The target is an HTH arsR-type domain-containing protein from unclassified Candidatus Rokubacteria.

Target sequence: MALLKIAQPHARAAAARSFHALADETRLRILDLLRDGERCVCELQDWLGMSQSALSFHLKTMKDAGLLIDRRQGRWVYYRLNPAGLSALEDTLSGLINHS

Starting nanobody, numbered sequentially rather than by an antibody scheme: QVQLVESGGGLVQAGGTLKLSCAASGSTSEFDYMAWYRQAPGKQRELVASITGTGSTLYADSVKGRFTISKDNAENTLYLRMNSLKPEDTAVYYCKAIREEGDERLEYWGQGTQVTVSS

Co-folded model of the target and the binder:
């Protein structure tokens, strides 16, 4: 018998981190800016009107939650949505809703 | 001593089209990020559109579907094609470019070009 994903302590902890990362208006704006592809930190700074240090805090929170992936090109850091992380969060919610 | 020079502004009737250019001089390398800003009289300067070195673009909601940002790397020139212009697009349009050199982030601005849209 397969257990529900959130019944397992590891899956529950991962889901909690993801929901925590999304419980912020700025981080929701970051998701929206990344919907159509990757963005460099400079681009995110401009569109959000944020300092680099403030933005770095949010990006780290989202990356640590598995919602974002980064890559470097030169000294620039680019971020994009992590499809696996977002899909896992979607699955968690779907699992709770189905056959309630 | 990089200089950005905007051109292509002018007076146009509502519904019209303009193409702005931003030519970079004094630069021997590409910019990592370029953007168009605008400032209407009595308002704060606002970000209109941006493009990265990889070609990724973003637009303010107010211009989405009407404006197109593009870049010619060979000529080191940034463009903004503005279609379906409205009186509220009236502003001075500024070009911004960013380049990393060593550990420094070098930020450049143009002098602006006036766009006036009459009804």

Every structure and change in binding described here is predicted by a computational model, not measured.

What does L58->S + E100->L do to the nanobody? L58, in CDR2, rests against the target's L33, R39, E43 and W47. E100, in CDR3, touches target R75 and W76, with a backbone hydrogen bond to R75.

Result: The modelled interface deteriorates, and the starting design remains the parent, the best design so far. The mutant has no reliable placement on the target. Losing leucine's broad nonpolar contact is a plausible cause, but either replacement could be responsible.

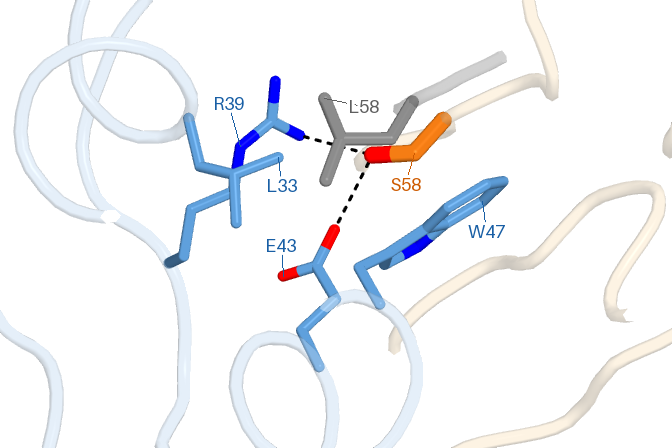
L58->S beside target L33, R39, E43 and W47, with the old side chain gray, the new one orange and target residues blue. Each close-up shows one of several predicted models, with close polar atoms joined by dashes; the description keeps to bonds found in a majority of the models.

How does R105->K fare, in CDR3, where the arginine hydrogen-bonds to target Q45?

Result: It scores level with the parent and is not kept. Lysine only grazes target Q45 and Q52, suggesting that the hydrogen bond contributes little.

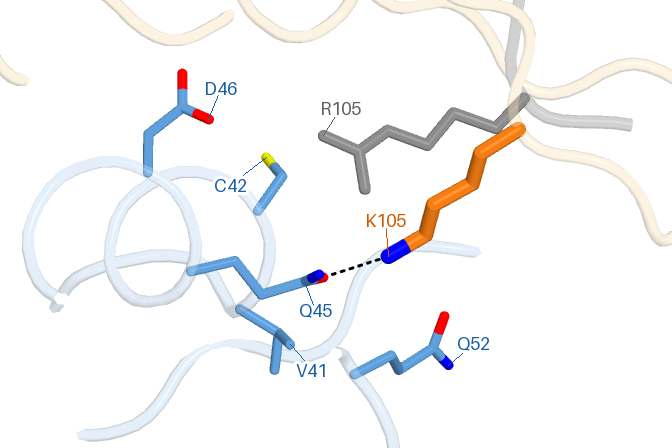
R105->K with target V41, C42, Q45, D46 and Q52.

What about T52->N, at a CDR2 threonine lying against target E43?

Result: The modelled interface improves, and this mutant becomes the parent. Asparagine stays against E43 and hydrogen-bonds to it and to the backbone of target E38. Its amide probably suits this polar patch well enough to outweigh a lost hydrogen bond between binder S56 and target R39.

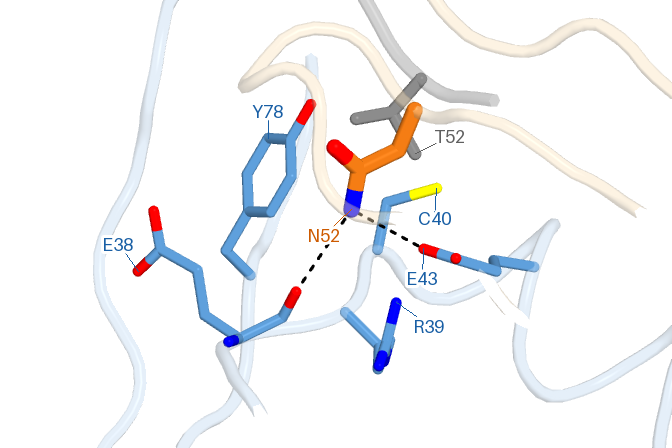
T52->N with target E38, R39, C40, E43 and Y78.

What follows from S56->Y + L58->N in CDR2? S56 now only brushes target E38, R39 and E43, while L58 covers target L33, R39, E43 and W47.

Result: Predicted binding is about the same, so the parent stays. Y56 lies along target D36, G37 and E38, while N58 retains only W47. Binder N52 and G53 also engage target Y78, and binder T54 hydrogen-bonds to target E38. These gains may offset the loss of leucine.

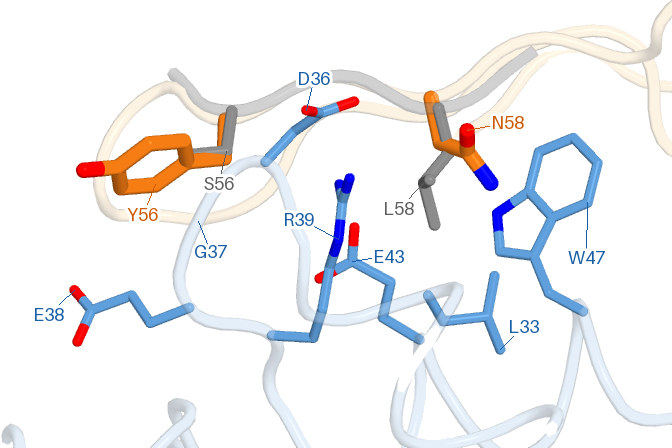
S56->Y + L58->N with target L33, D36, G37, E38, R39, E43 and W47.

How does D32->W + Y59->L compare? D32, in CDR1, touches and hydrogen-bonds to target W76, and Y59, in CDR2, skims target W47.

Result: The modelled interaction holds steady, and neither replacement is kept. W32 meets W76 without the hydrogen bond, and L59 remains peripheral. Binder S50 gains a hydrogen bond to target E43 and binder T54 reaches target E38, with no evident net benefit.

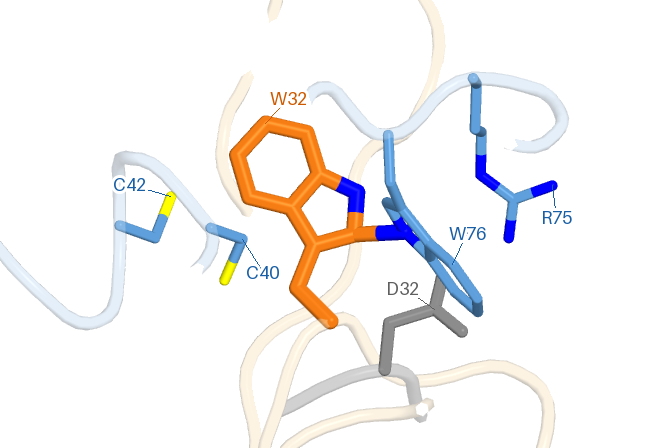
D32->W with target C40, C42, R75 and W76.

What happens with S50->Y + L58->F? Both CDR2 residues touch target W47: S50 hydrogen-bonds to it, and L58 also reaches target L33, R39 and E43.

Result: The mutant scores far below the parent and is dropped. The model cannot place it with confidence. Two aromatic rings may crowd the space around W47, though their effects cannot be separated.

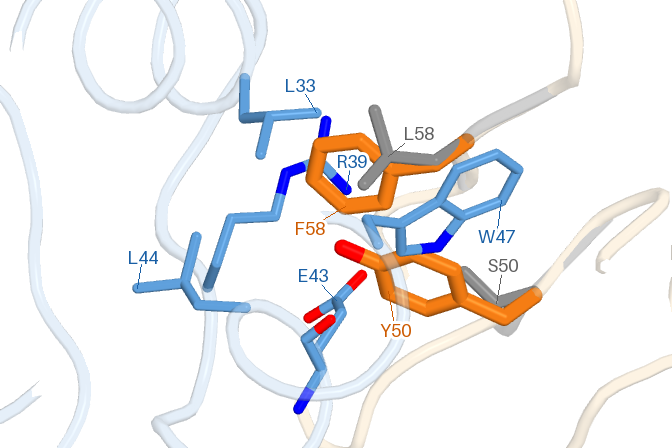
S50->Y + L58->F laid onto the parent's pose, with target L33, R39, E43, L44 and W47.

What does S50->D do at that same serine beside target W47?

Result: Predicted binding hardly moves, and serine stays. Aspartate preserves the contact and hydrogen bond with W47 and adds a salt bridge to target R39. The nanobody shifts, bringing its N52 and S56 onto R39 while its D32 and Y33 lose target W76 and C42, respectively. Gains on one side appear to cancel losses on the other.

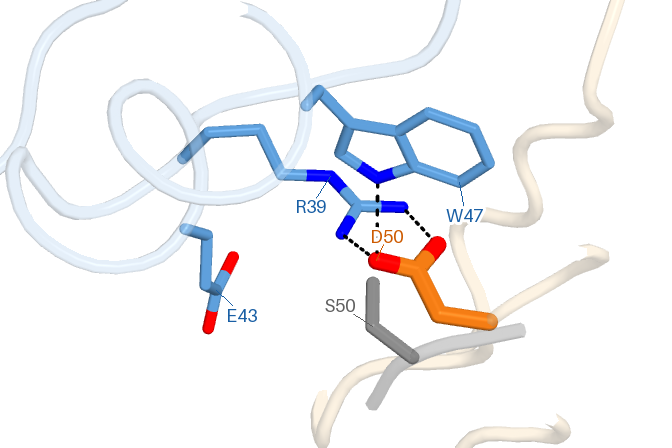
S50->D with target R39, E43 and W47.

What comes of E30->P + D32->A in CDR1? E30 has no lasting contact with the target, while D32 touches and hydrogen-bonds to target W76.

Result: The mutant scores alongside the parent and is set aside. Proline makes no steady contact either, and alanine still touches W76. Binder S50 gains a hydrogen bond to target E43. Possibly balancing that, target D46 loses its hydrogen bond to binder framework residue Y37 and has the like charge of binder E107 nearby.

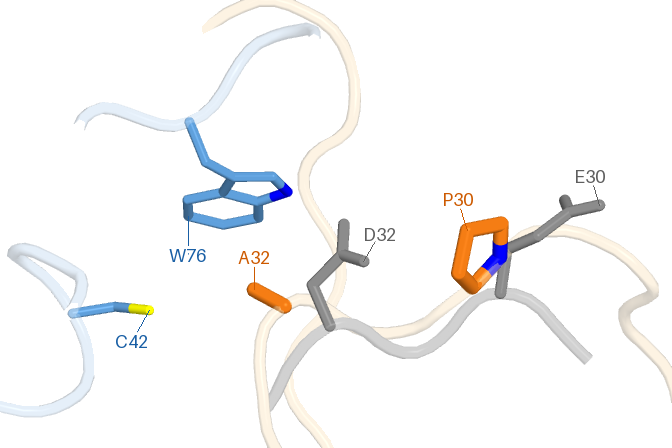
E30->P + D32->A with target C42 and W76.

And D32->A + G53->A? D32 is bonded to target W76 as before, and G53, in CDR2, just reaches target Y78.

Result: There is no clear change in predicted binding, and the parent stands. Both alanines lie against W76, while target E43 gains a hydrogen bond from binder S50 and loses contact with binder L58. The aspartate's hydrogen bond again looks dispensable.

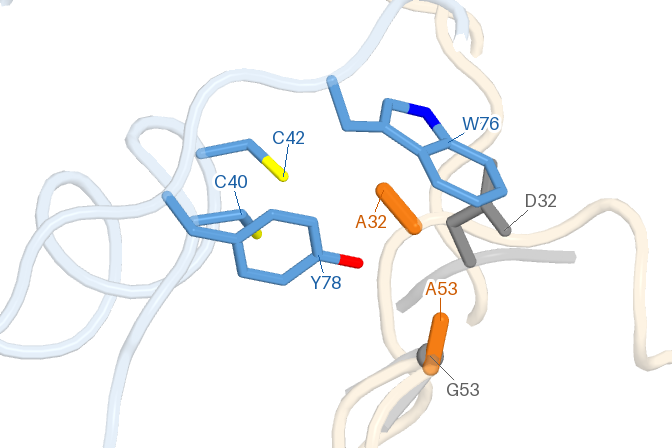
D32->A + G53->A with target C40, C42, W76 and Y78.

How does S50->R + I98->L turn out? S50 hydrogen-bonds to target W47, and I98, in CDR3, sits against target C42.

Result: The modelled interaction gets much weaker, and the pair is discarded. The nanobody docks differently, with R50 forming a salt bridge to target D46 and L98 meeting target E43 and W47. Arginine may be too long for the serine's site, although the leucine could also contribute.

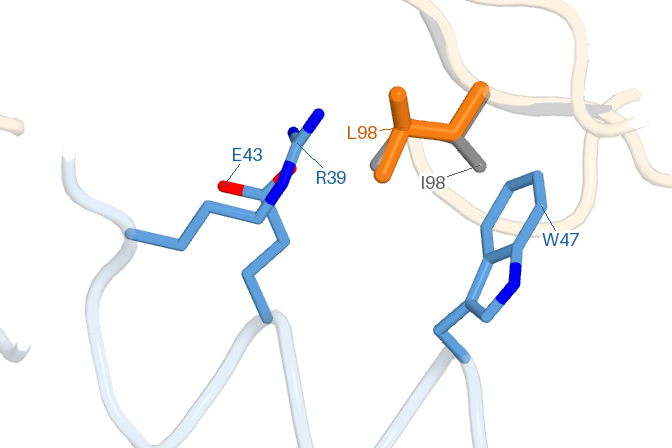
I98->L with target R39, E43 and W47, the parent laid onto the new pose.

What is the effect of T54->I, where the CDR2 threonine touches target Y78?

Result: It scores about the same as the parent and is not adopted. Isoleucine keeps Y78 and extends to target E38, but that extra contact seems too little to matter by itself.

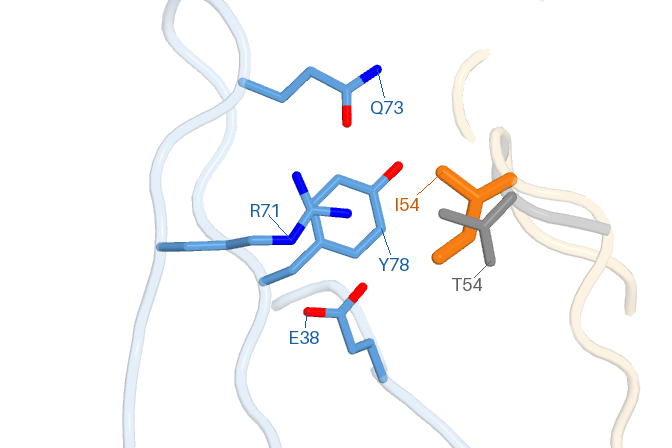
T54->I with target E38, R71, Q73 and Y78.

What about Y33->F + L58->Y? Y33, in CDR1, lies across target C42, E43 and D46 and hydrogen-bonds to D46. L58 meets target L33, R39, E43 and W47.

Result: The pair is predicted to weaken binding sharply and is rejected. No dependable bound arrangement emerges. Phenylalanine lacks the hydroxyl that bonded to D46, and tyrosine may be too bulky at position 58, but there are no contacts to settle which matters.

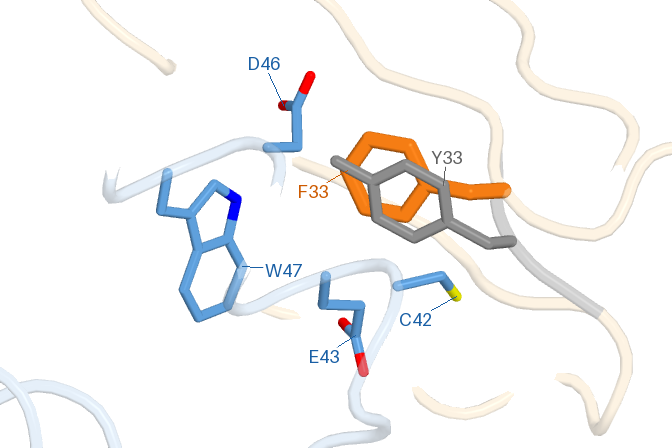
Y33->F with target C42, E43, D46 and W47.

What does D32->S + N52->D bring? D32 touches and hydrogen-bonds to target W76, while N52 bonds to target E43 and the backbone of target E38.

Result: The mutant scores below the parent, which is retained. S32 only brushes target C40, C42 and W76, and D52 puts a negative charge beside E43. Binder S50 and S56 gain hydrogen bonds, while binder Y37 loses its bond to target D46. Trading a hydrogen-bond donor for a repelling charge is the likely problem, though it is not tested alone.

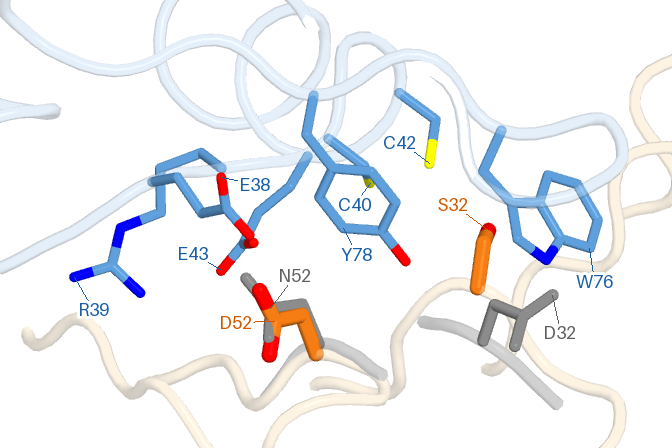
D32->S + N52->D with target E38, R39, C40, C42, E43, W76 and Y78.

How does D32->A + T54->L fare, with D32 bonded to target W76 and T54 resting on target Y78?

Result: The modelled interaction gets stronger, and both replacements join N52 in the new parent. Alanine stays against W76, while leucine spans target E38, Q73 and Y78. Binder S50 gains a hydrogen bond to target E43, and binder R105 to the backbone of target C42. Against this, binder Y37 loses its bond to target D46, binder E107 nears that acid, and binder L58 leaves E43. Leucine's wider coverage may help, but the gain belongs to the pair.

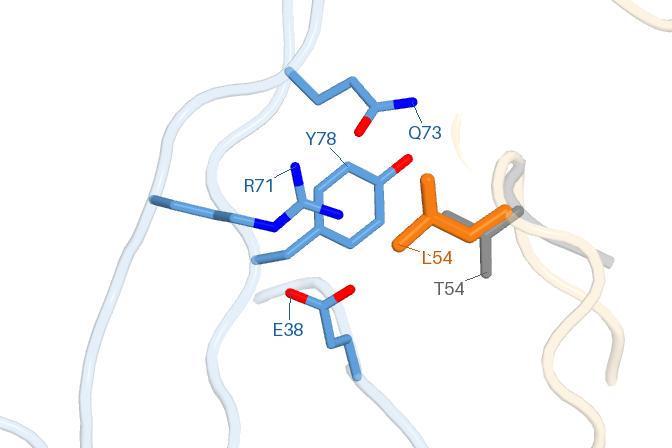
T54->L with target E38, R71, Q73 and Y78.

What happens with E100->I, at the CDR3 glutamate that now leans on target W76?

Result: The modelled interface is essentially unchanged, and glutamate stays. Isoleucine makes the same contact, so the charge seems unimportant for meeting this ring.

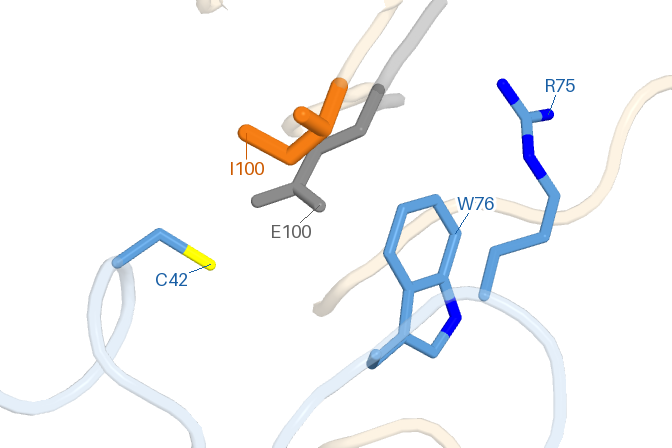
E100->I with target C42, R75 and W76.

And L54->I + E100->I? L54 covers target E38, Q73 and Y78, and E100 touches target W76.

Result: The mutant scores on a par with the parent and is not carried forward. I54 reaches the same residues as leucine, while I100 only skims target C42 and W76. Either branched nonpolar side chain seems acceptable at position 54.

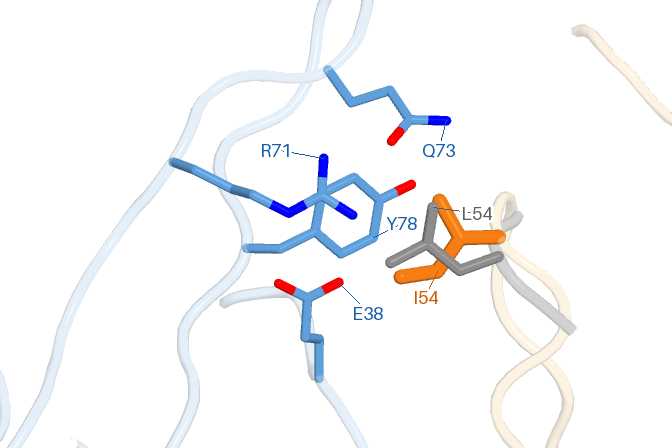
L54->I with target E38, R71, Q73 and Y78.

What does Y33->M do, given that the tyrosine touches target C42, E43 and D46 and hydrogen-bonds to D46?

Result: Predicted binding stays much the same, and tyrosine is retained. Methionine holds C42 and E43 but gives up D46, which regains its hydrogen bond to binder Y37. That exchange may compensate for the missing hydroxyl.

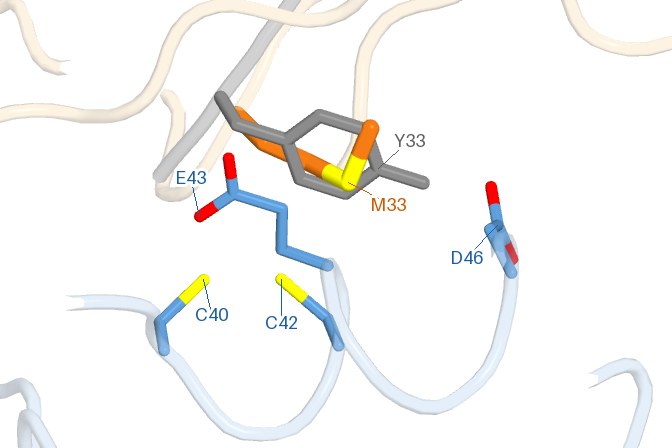
Y33->M with target C40, C42, E43 and D46.

How does S50->L compare, when the serine touches target W47 and hydrogen-bonds to both it and target E43?

Result: The modelled interface deteriorates greatly, and serine is kept. Leucine touches both residues but can hydrogen-bond to neither. Binder framework residues L47 and A60 lose target D46 and W47, respectively, and binder R105 loses its bond to target C42, although binder S56 gains one to the backbone of target E38. A larger, nonpolar side chain probably both removes polar contacts and unsettles its neighbours.

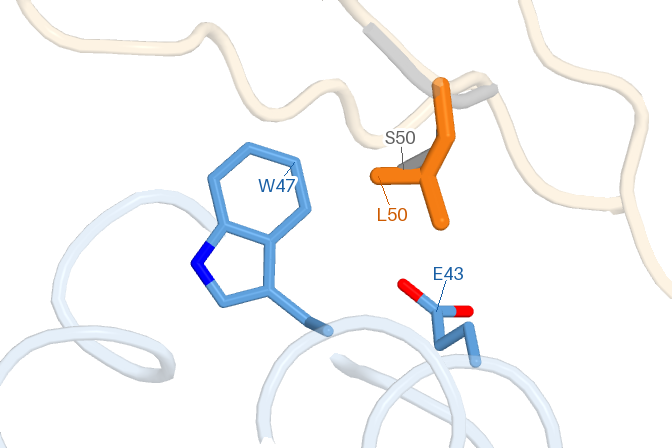
S50->L with target E43 and W47.

What comes of E30->P, now that this CDR1 glutamate forms a salt bridge with target R75?

Result: The mutant scores level with the parent and is not kept. Proline settles against target W76, and binder L58 regains target E43, perhaps making up for the salt bridge.

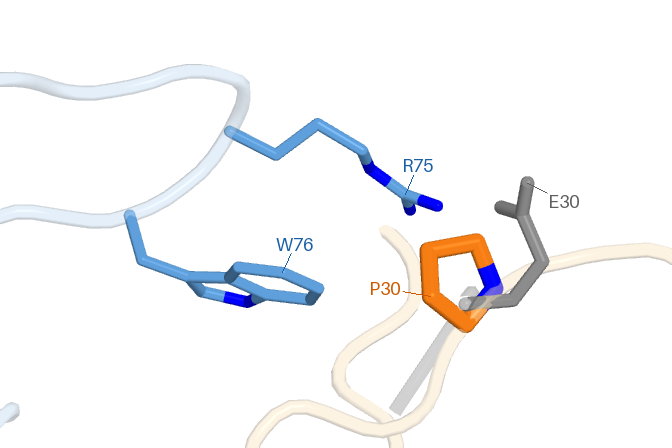
E30->P with target R75 and W76.

The best design carries D32->A + T52->N + T54->L. It scores far above the starting nanobody, and its interface is predicted with moderate confidence.

Final sequence: QVQLVESGGGLVQAGGTLKLSCAASGSTSEFAYMAWYRQAPGKQRELVASINGLGSTLYADSVKGRFTISKDNAENTLYLRMNSLKPEDTAVYYCKAIREEGDERLEYWGQGTQVTVSS

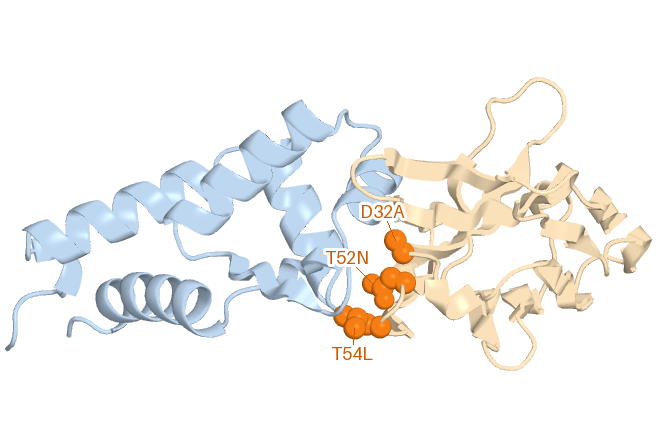
The final complex, with the target pale blue, the binder pale orange and the side chains that differ from the start as orange spheres.

Against this target, the predictions favor a CDR2 that combines compact polar residues with branched nonpolar ones. Binder position 50 needs a small side chain that can hydrogen-bond to target W47: serine suits it and aspartate is tolerated. Asparagine at 52 supplies hydrogen bonds to target E43 and the E38 backbone. Leucine or isoleucine at 54, together with alanine at 32 against target W76, covers target E38, Q73 and Y78, while leucine at 58 covers target L33, R39 and W47. Around these, binder tyrosine or methionine at 33 lies on target C42 and E43, binder L47 and A60 touch target W47, and binder K96 and R105 form salt bridges with target D46. Binder positions 30, 32 and 100 accept varied chemistry.

The predictions argue most directly against leucine at binder position 50. Tyrosine or arginine at 50, serine or an aromatic ring at 58, and an acid at 52 beside target E43 are also best avoided, though the evidence for each comes only from paired replacements.